Designing a minibinder for protein-L-isoaspartate(D-aspartate) O-methyltransferase

The target is protein-L-isoaspartate(D-aspartate) O-methyltransferase from Euryarchaeota.

Target sequence: MNSEEGRGKEKDKKEKEEEEKLEAMRRRLVDNLEAYLLLKENIRDAMLRVPRHKFVPEYEQKAAYIDRPLEIGHGQTISAPHMVAMMCELLELSKGHKVLEIGSGSGYNAAVMGELVRKSGHVYTVERIESLANFARDNLKKTGYNNVTVLLEDGSMGCS

Starting binder: MRARRLVRLLSEPRLARLLANPRVGRIHRAVFGDAEPTYAVIYLPEDDDDEVDYDDLDDATVVFRVDPN

Backbone model:
Amino acid sequence: MNSEEGRGKEKDKKEKEEEEKLEAMRRRLVDNLEAYLLLKENIRDAMLRVPRHKFVPEYEQKAAYIDRPLEIGHGQTISAPHMVAMMCELLELSKGHKVLEIGSGSGYNAAVMGELVRKSGHVYTVERIESLANFARDNLKKTGYNNVTVLLEDGSMGCS
Amino acid sequence: MRARRLVRLLSEPRLARLLANPRVGRIHRAVFGDAEPTYAVIYLPEDDDDEVDYDDLDDATVVFRVDPN
Repeated sequence: MNSEEGRGKEKDKKEKEEEEKLEAMRRRLVDNLEAYLLLKENIRDAMLRVPRHKFVPEYEQKAAYIDRPLEIGHGQTISAPHMVAMMCELLELSKGHKVLEIGSGSGYNAAVMGELVRKSGHVYTVERIESLANFARDNLKKTGYNNVTVLLEDGSMGCS
Repeated sequence: MRARRLVRLLSEPRLARLLANPRVGRIHRAVFGDAEPTYAVIYLPEDDDDEVDYDDLDDATVVFRVDPN
């Protein structure tokens, strides 16, 4: 087992172990938020489903489940998890709602809202910084949020 | 967390004031046309007045909810 197949197998195992650690950290974060914010079950479930660590640069992934804002590059931050939860609670999001967010950031908040509005709803998120819009788009695509559309404020919104 | 930002729920008549902001109104019209939102949430920097400055929203995050017909 000293072939390239053996090394690929060991790398895959290490990746799976790291992903399991991140999922455990996410569960702990959401359990803590539920306890002190009295989160509704749908918001709790949405935040458990959305892999926040895939919405930050790789060098921030281990900090993704600390309840604070994180740098996402381009001089911007991802909102603290508790702020995202509070916004979703106040909006009372449910199936079929349509949402417009001005300020996409990494796309994380849009993904959480996408879970809450389900496939019968839709989230439009608008970003004025092109590199951030592309970052958010890529994050949403790789995590499978097809009911979320990222629009560039000066470009992709030209049609009415 | 020790973040100093506030989250505030807005309903009418404050929704009309929010949409009167030229940038916000233009974006909302481009996405939803004439469909009226039911609620909005805005992230505010914490300040002494506790009032939304509807003319200075460039640094705010604004989220509108539109109900299904």

Every structure and binding outcome here is predicted from a model of the interface, not measured.

1. The starting binder is the current lead. How does L9Y/F32D compare?

Prediction: The variant binds far more weakly in silico and has no reliable pose. In the lead, L9 on strand 1 touches target L90, and F32 on helix 2 rests against target K98, V99, L100 and Y124. Aspartate probably suits that largely hydrophobic patch poorly, though the bulkier tyrosine may share the blame.

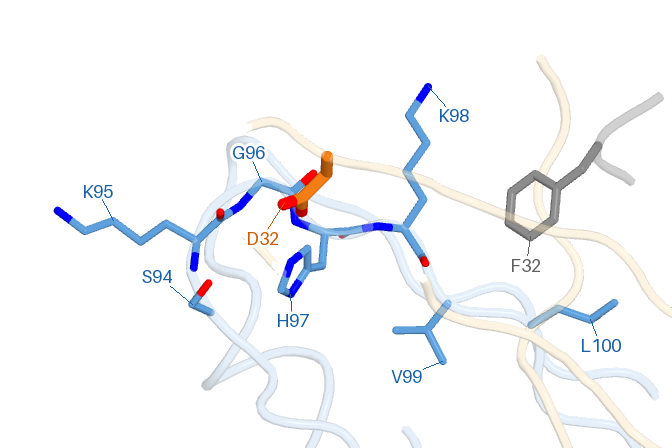
F32D overlaid on the earlier pose near target K98, V99 and L100, with the old side chain gray, the new one orange and target residues blue. These views use one predicted model apiece and draw its polar contacts as dashes; some don't hold up in repeat predictions, and the text doesn't count them.

2. What does V7P/F64Y do?

Prediction: It is predicted to weaken binding. On strand 1, P7 keeps valine's contacts with target M83, M87 and L90 and adds M86. On strand 3, Y64 retains the packing and backbone hydrogen bond with target L100. These contacts do not explain the loss, though proline may distort its strand, and binder H28 and R65 slip off target L100 and L91, respectively.

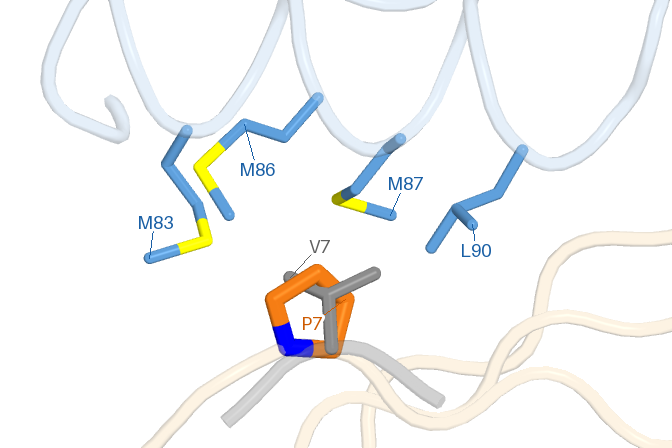
V7P beside target M83, M86, M87 and L90.

3. How does R65S/V66S fare on strand 3?

Prediction: The pair is computed to be unfavorable. R65 hydrogen-bonds to the backbone of target L91 and E92 and lies against L91, L93 and H97, whereas serine only grazes this region. S66 preserves the backbone bond to target K98. Losing arginine's reach is the likelier cause, although serine also favors strands less than valine does.

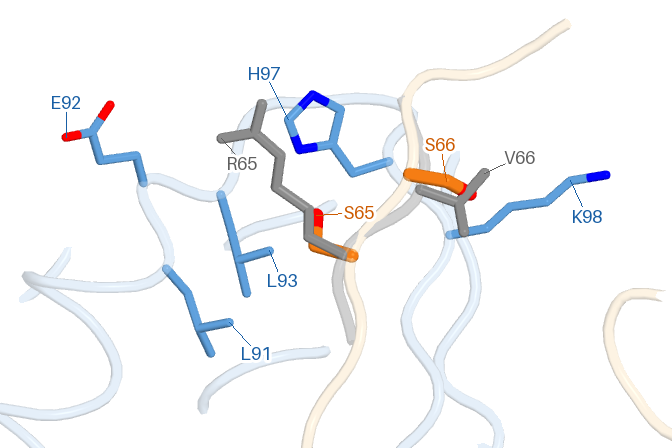
R65S and V66S near target L91, E92, L93, H97 and K98.

4. What follows from R23F/D67P?

Prediction: The variant is predicted to destabilize the complex severely. R23 on helix 2 forms a salt bridge with target E153, despite the like charge of target R128 nearby. Phenylalanine touches target E153 and G155 but cannot pair with a charge. In the final loop, proline gives up D67's hydrogen bond to target H97. Either lost polar link could contribute.

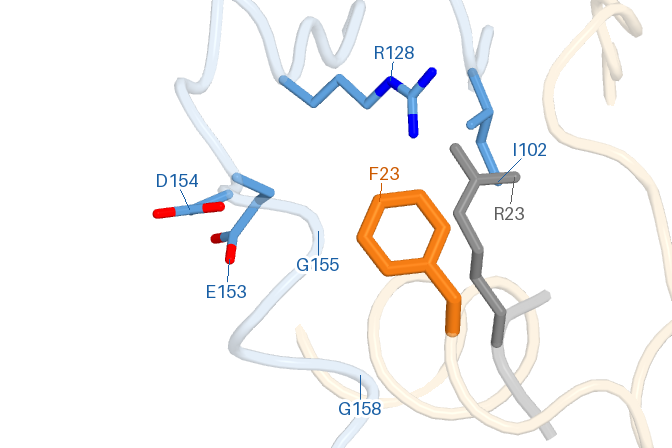
R23F near target R128, E153 and G155.

5. What is the effect of A30H/V63P?

Prediction: The variant underperforms badly in silico, and its placement is uncertain. A30 on helix 2 touches target M157, where histidine may crowd. V63 nestles among target M87, L91, E101 and M113, in the middle of a binder strand that pairs with a target strand. Proline lacks a backbone NH and could plausibly disrupt that sheet.

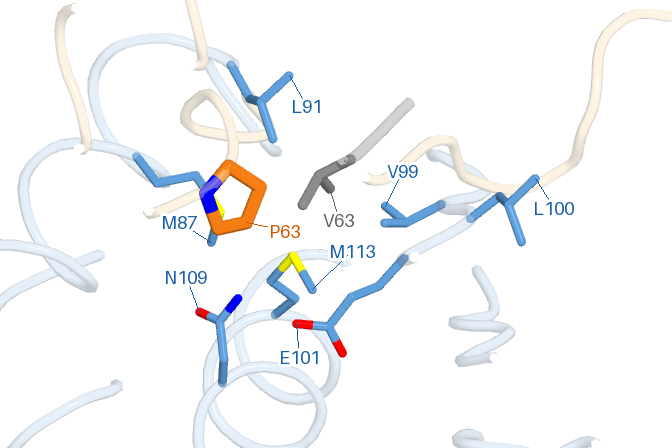
V63P overlaid on the earlier pose near target M87, L91, E101 and M113.

6. How does M1L/I27Y compare with the current lead?

Prediction: Much weaker binding is predicted. I27 on helix 2 fits among target L100, I102, V126, E153 and M157, but tyrosine keeps only V126 and E153, suggesting that the ring fits poorly. Binder V7 also leaves its patch as L6 moves in. At the terminus, L1 reaches target P69 and T77, where M1 had no stable partner, without rescuing the variant.

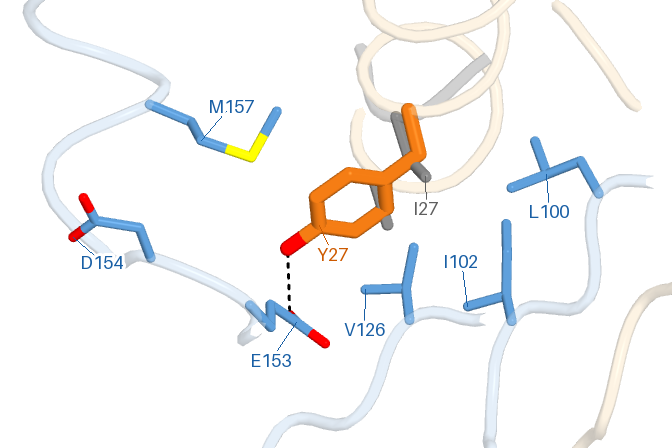
I27Y among target L100, I102, V126, E153 and M157.

7. What happens with Y39F/V63E?

Prediction: These swaps are computed to be unfavorable. On strand 2, F39 settles against target L91, which tyrosine only brushed. E63 keeps valine's neighbors and adds a hydrogen bond to target N109, but puts a negative charge beside target E101 in a mostly nonpolar pocket. That mismatch probably outweighs the gains. Binder V7 and L9 also lose packing.

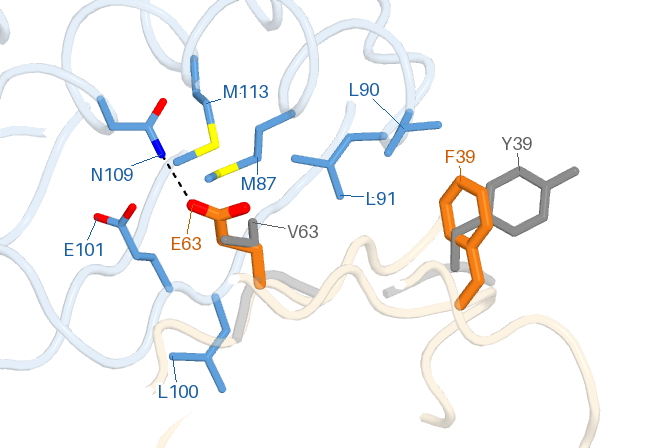
V63E and Y39F near target M87, L91, E101 and N109.

8. Where does V41P/V66I leave the design?

Prediction: A large loss of stability is predicted for the complex, with no dependable pose. V41 on strand 2 covers target M87, L90 and L91, while V66 bonds through its backbone to target K98. Isoleucine is a conservative swap, so proline breaking strand 2 is the more plausible cause, though neither is tested alone.

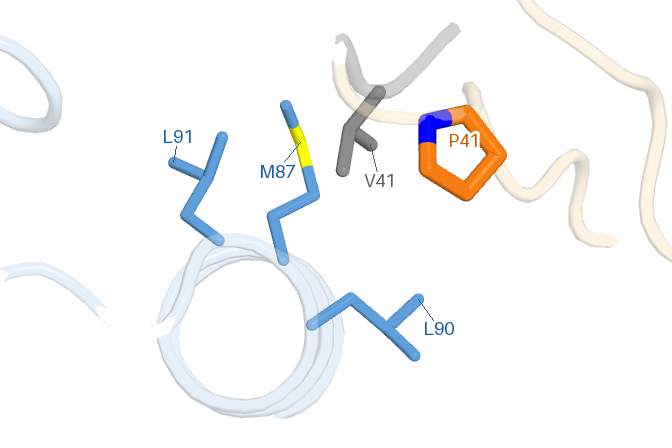
V41P beside target M87, L90 and L91.

9. What does L15I/Y39K bring?

Prediction: This variant is predicted to bind more tightly and becomes the current lead. Position 15 on helix 1 has no lasting target contact before or after. K39 lies against target L91 and E92, improving on tyrosine's glancing touch, and its long, positive side chain should suit a leucine next to an acid. Binder V7 also gains target M86, and binder D59 forms a salt bridge with target R128, so the benefit may be distributed.

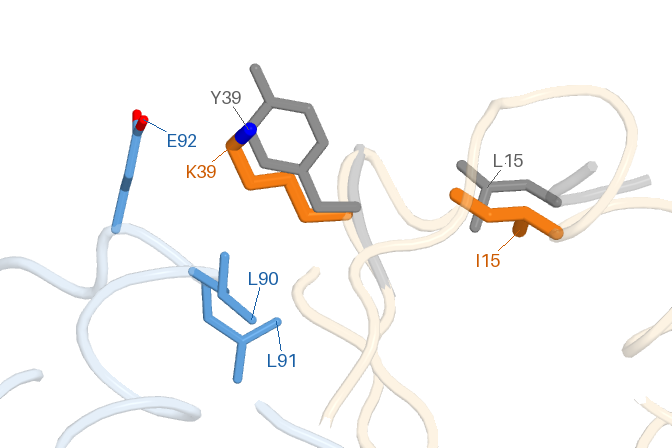
Y39K and L15I, with target L90, L91 and E92.

10. How does M1W/R23F fare against this new lead?

Prediction: It underperforms in silico. W1 loses methionine's faint contact with target G75 and Q76. F23 again touches target E153 without a salt bridge, and binder D58 and D59 lose their links to target R128. With both F23 variants predicted to be weaker, arginine's charge seems useful here.

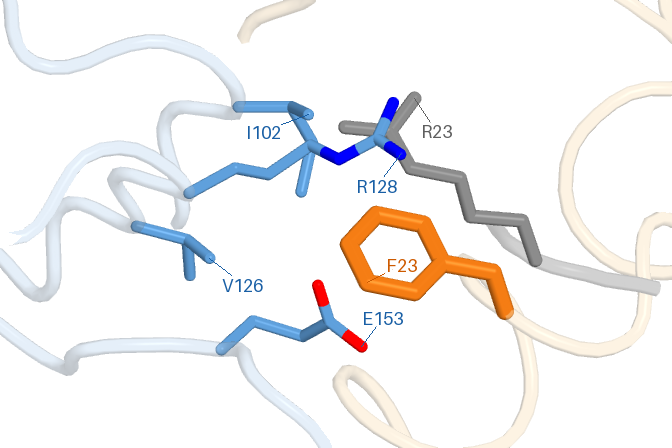
R23F near target I102, V126, R128 and E153.

11. What is the result of R23E/R65A?

Prediction: The pair is computed to be strongly unfavorable. E23 replaces attraction to target E153 with a clash of like charges. A65, like serine earlier, is too short for the hydrogen bonds to the backbone of target L91 and E92. Both probably cost something, and a salt bridge appearing between binder K39 and target E92 does not compensate.

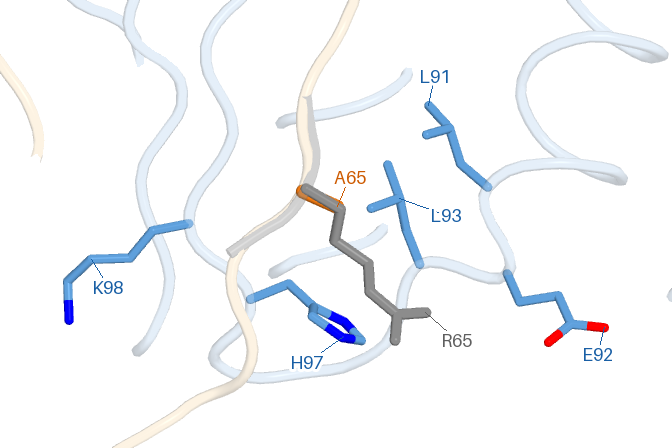
R65A near target L91, E92, L93 and H97.

12. What does V62T/F64M do on strand 3?

Prediction: It is predicted to weaken binding sharply, leaving no trustworthy pose. In the lead, V62 and F64 make backbone hydrogen bonds to target I102 and L100, respectively, and F64 also presses against L100. Both new residues could make those bonds in principle, so the contacts leave the result unexplained. The original side chains may help hold the strand in shape.

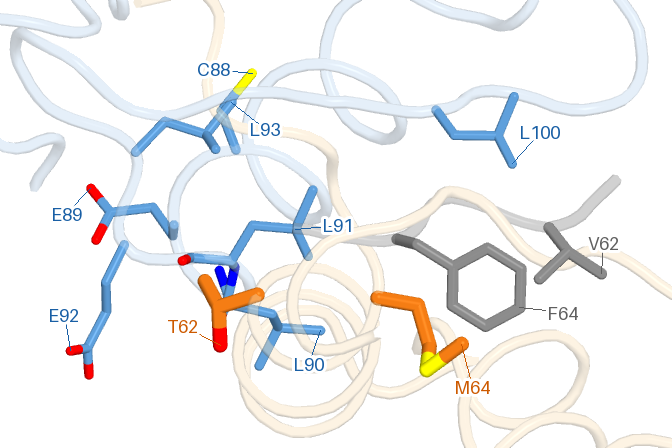
F64M and V62T overlaid on the earlier pose, with target L91, L93 and L100.

13. How does L6I/V62R compare?

Prediction: The variant falls far behind in silico, and the model cannot place it with confidence. L6 on strand 1 only skims target M83, while V62 pairs with target I102. Both polar replacements at position 62 accompany large predicted losses, which suggests a need for a hydrophobic residue, although each comes with a second swap.

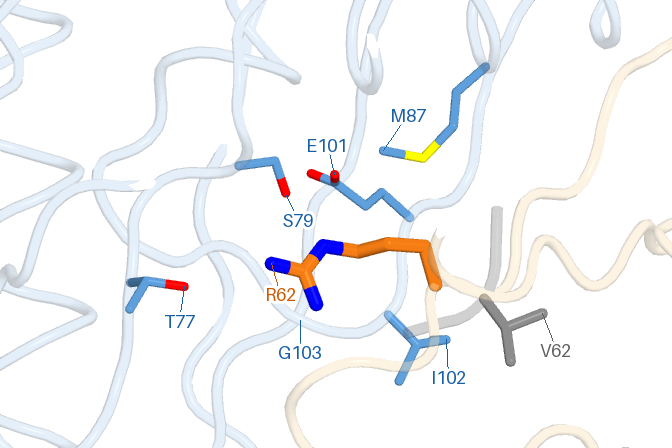
V62R near target E101, I102 and G103.

14. What comes of H28Y/Y43E?

Prediction: The swaps are predicted to strengthen binding, and the variant becomes the current lead. On helix 2, Y28 rests on target L100 as histidine did, perhaps offering it a more hydrophobic face. On strand 2, E43 keeps target M83 but trades tyrosine's M87 contact and N109 hydrogen bond for a hydrogen bond to target S79, whose hydroxyl suits a carboxylate. Binder D59 loses its salt bridge to target R128. Neither swap can be credited alone.

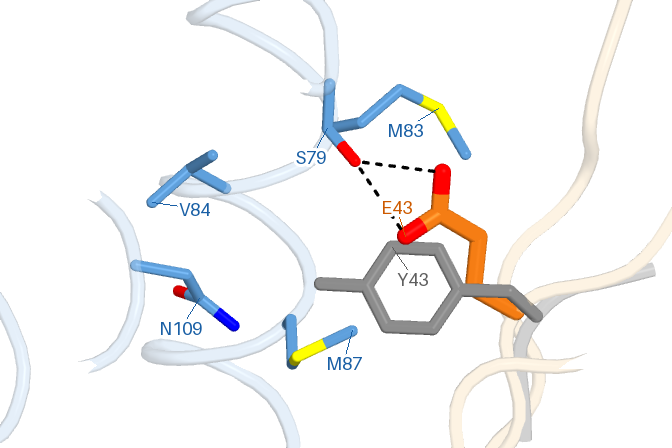
Y43E near target S79, M83, M87 and N109.

15. What is the effect of E12P/Y54F?

Prediction: Computed binding is essentially unchanged, and the current lead stays. Position 12 on helix 1 and position 54 in a loop make no persistent target contact with either side chain, which probably explains the tolerance.

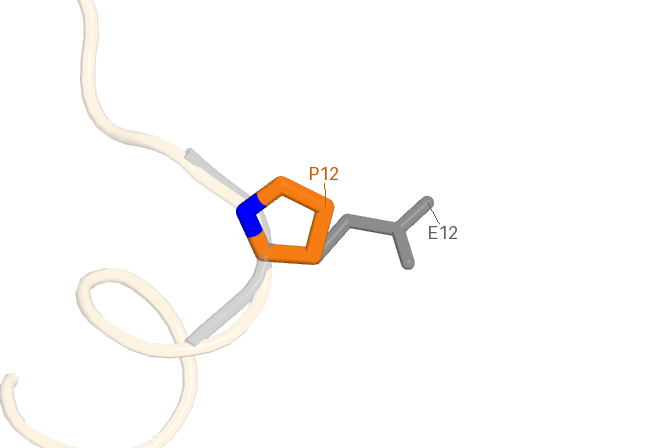
E12P, with no target residue close enough to draw.

16. How does A3P/E12P fare?

Prediction: The variant performs about equally in silico and is not kept. Neither position 3, in the opening loop, nor position 12 engages the target steadily before or after. Proline appears tolerable at these sites away from the interface.

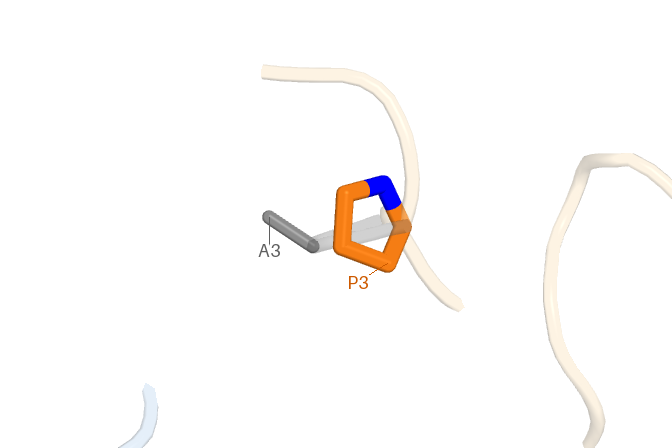
A3P, with no target residue near enough to show.

The best design overall is variant 14, which carries L15I/H28Y/Y39K/Y43E. It is predicted to bind far more tightly than the starting binder, with a confidently modeled interface.

Final binder: MRARRLVRLLSEPRIARLLANPRVGRIYRAVFGDAEPTKAVIELPEDDDDEVDYDDLDDATVVFRVDPN

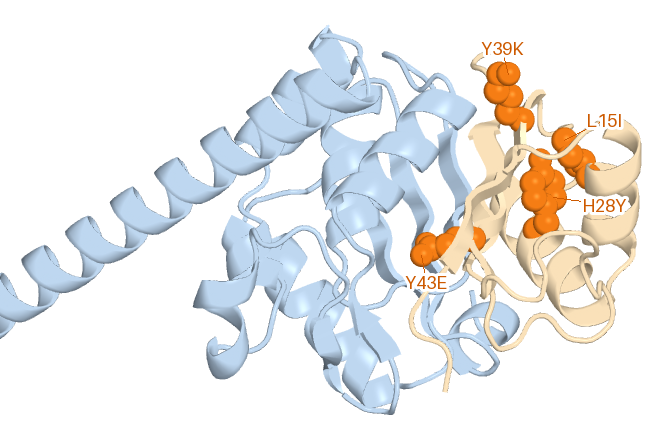
The final complex, with the target pale blue, the binder pale orange and side chains that differ from the start as orange spheres.

The predictions favor a binder whose strand at positions 62 to 66 pairs with target I102, L100 and K98, keeping V62, V63 and F64 hydrophobic. Small nonpolar side chains at binder 7, 9, 41 and 63 cover the target's helical patch of M83, M86, M87, L90 and L91. On helix 2, aliphatic I27 and aromatic Y28 and F32 cover the target's strand surface around L100.

At the rim, the favored residues are long or polar: binder R23 for target E153, K39 for target E92, R65 for the backbone of target L91 and E92, E43 for target S79, and D67 for target H97. Because all swaps come in pairs, these individual preferences remain inferences. The models argue against proline in the binder's strands, acids at binder 23, 32 or 63, a bulky ring at 27, polar residues at 62 and short side chains at 65.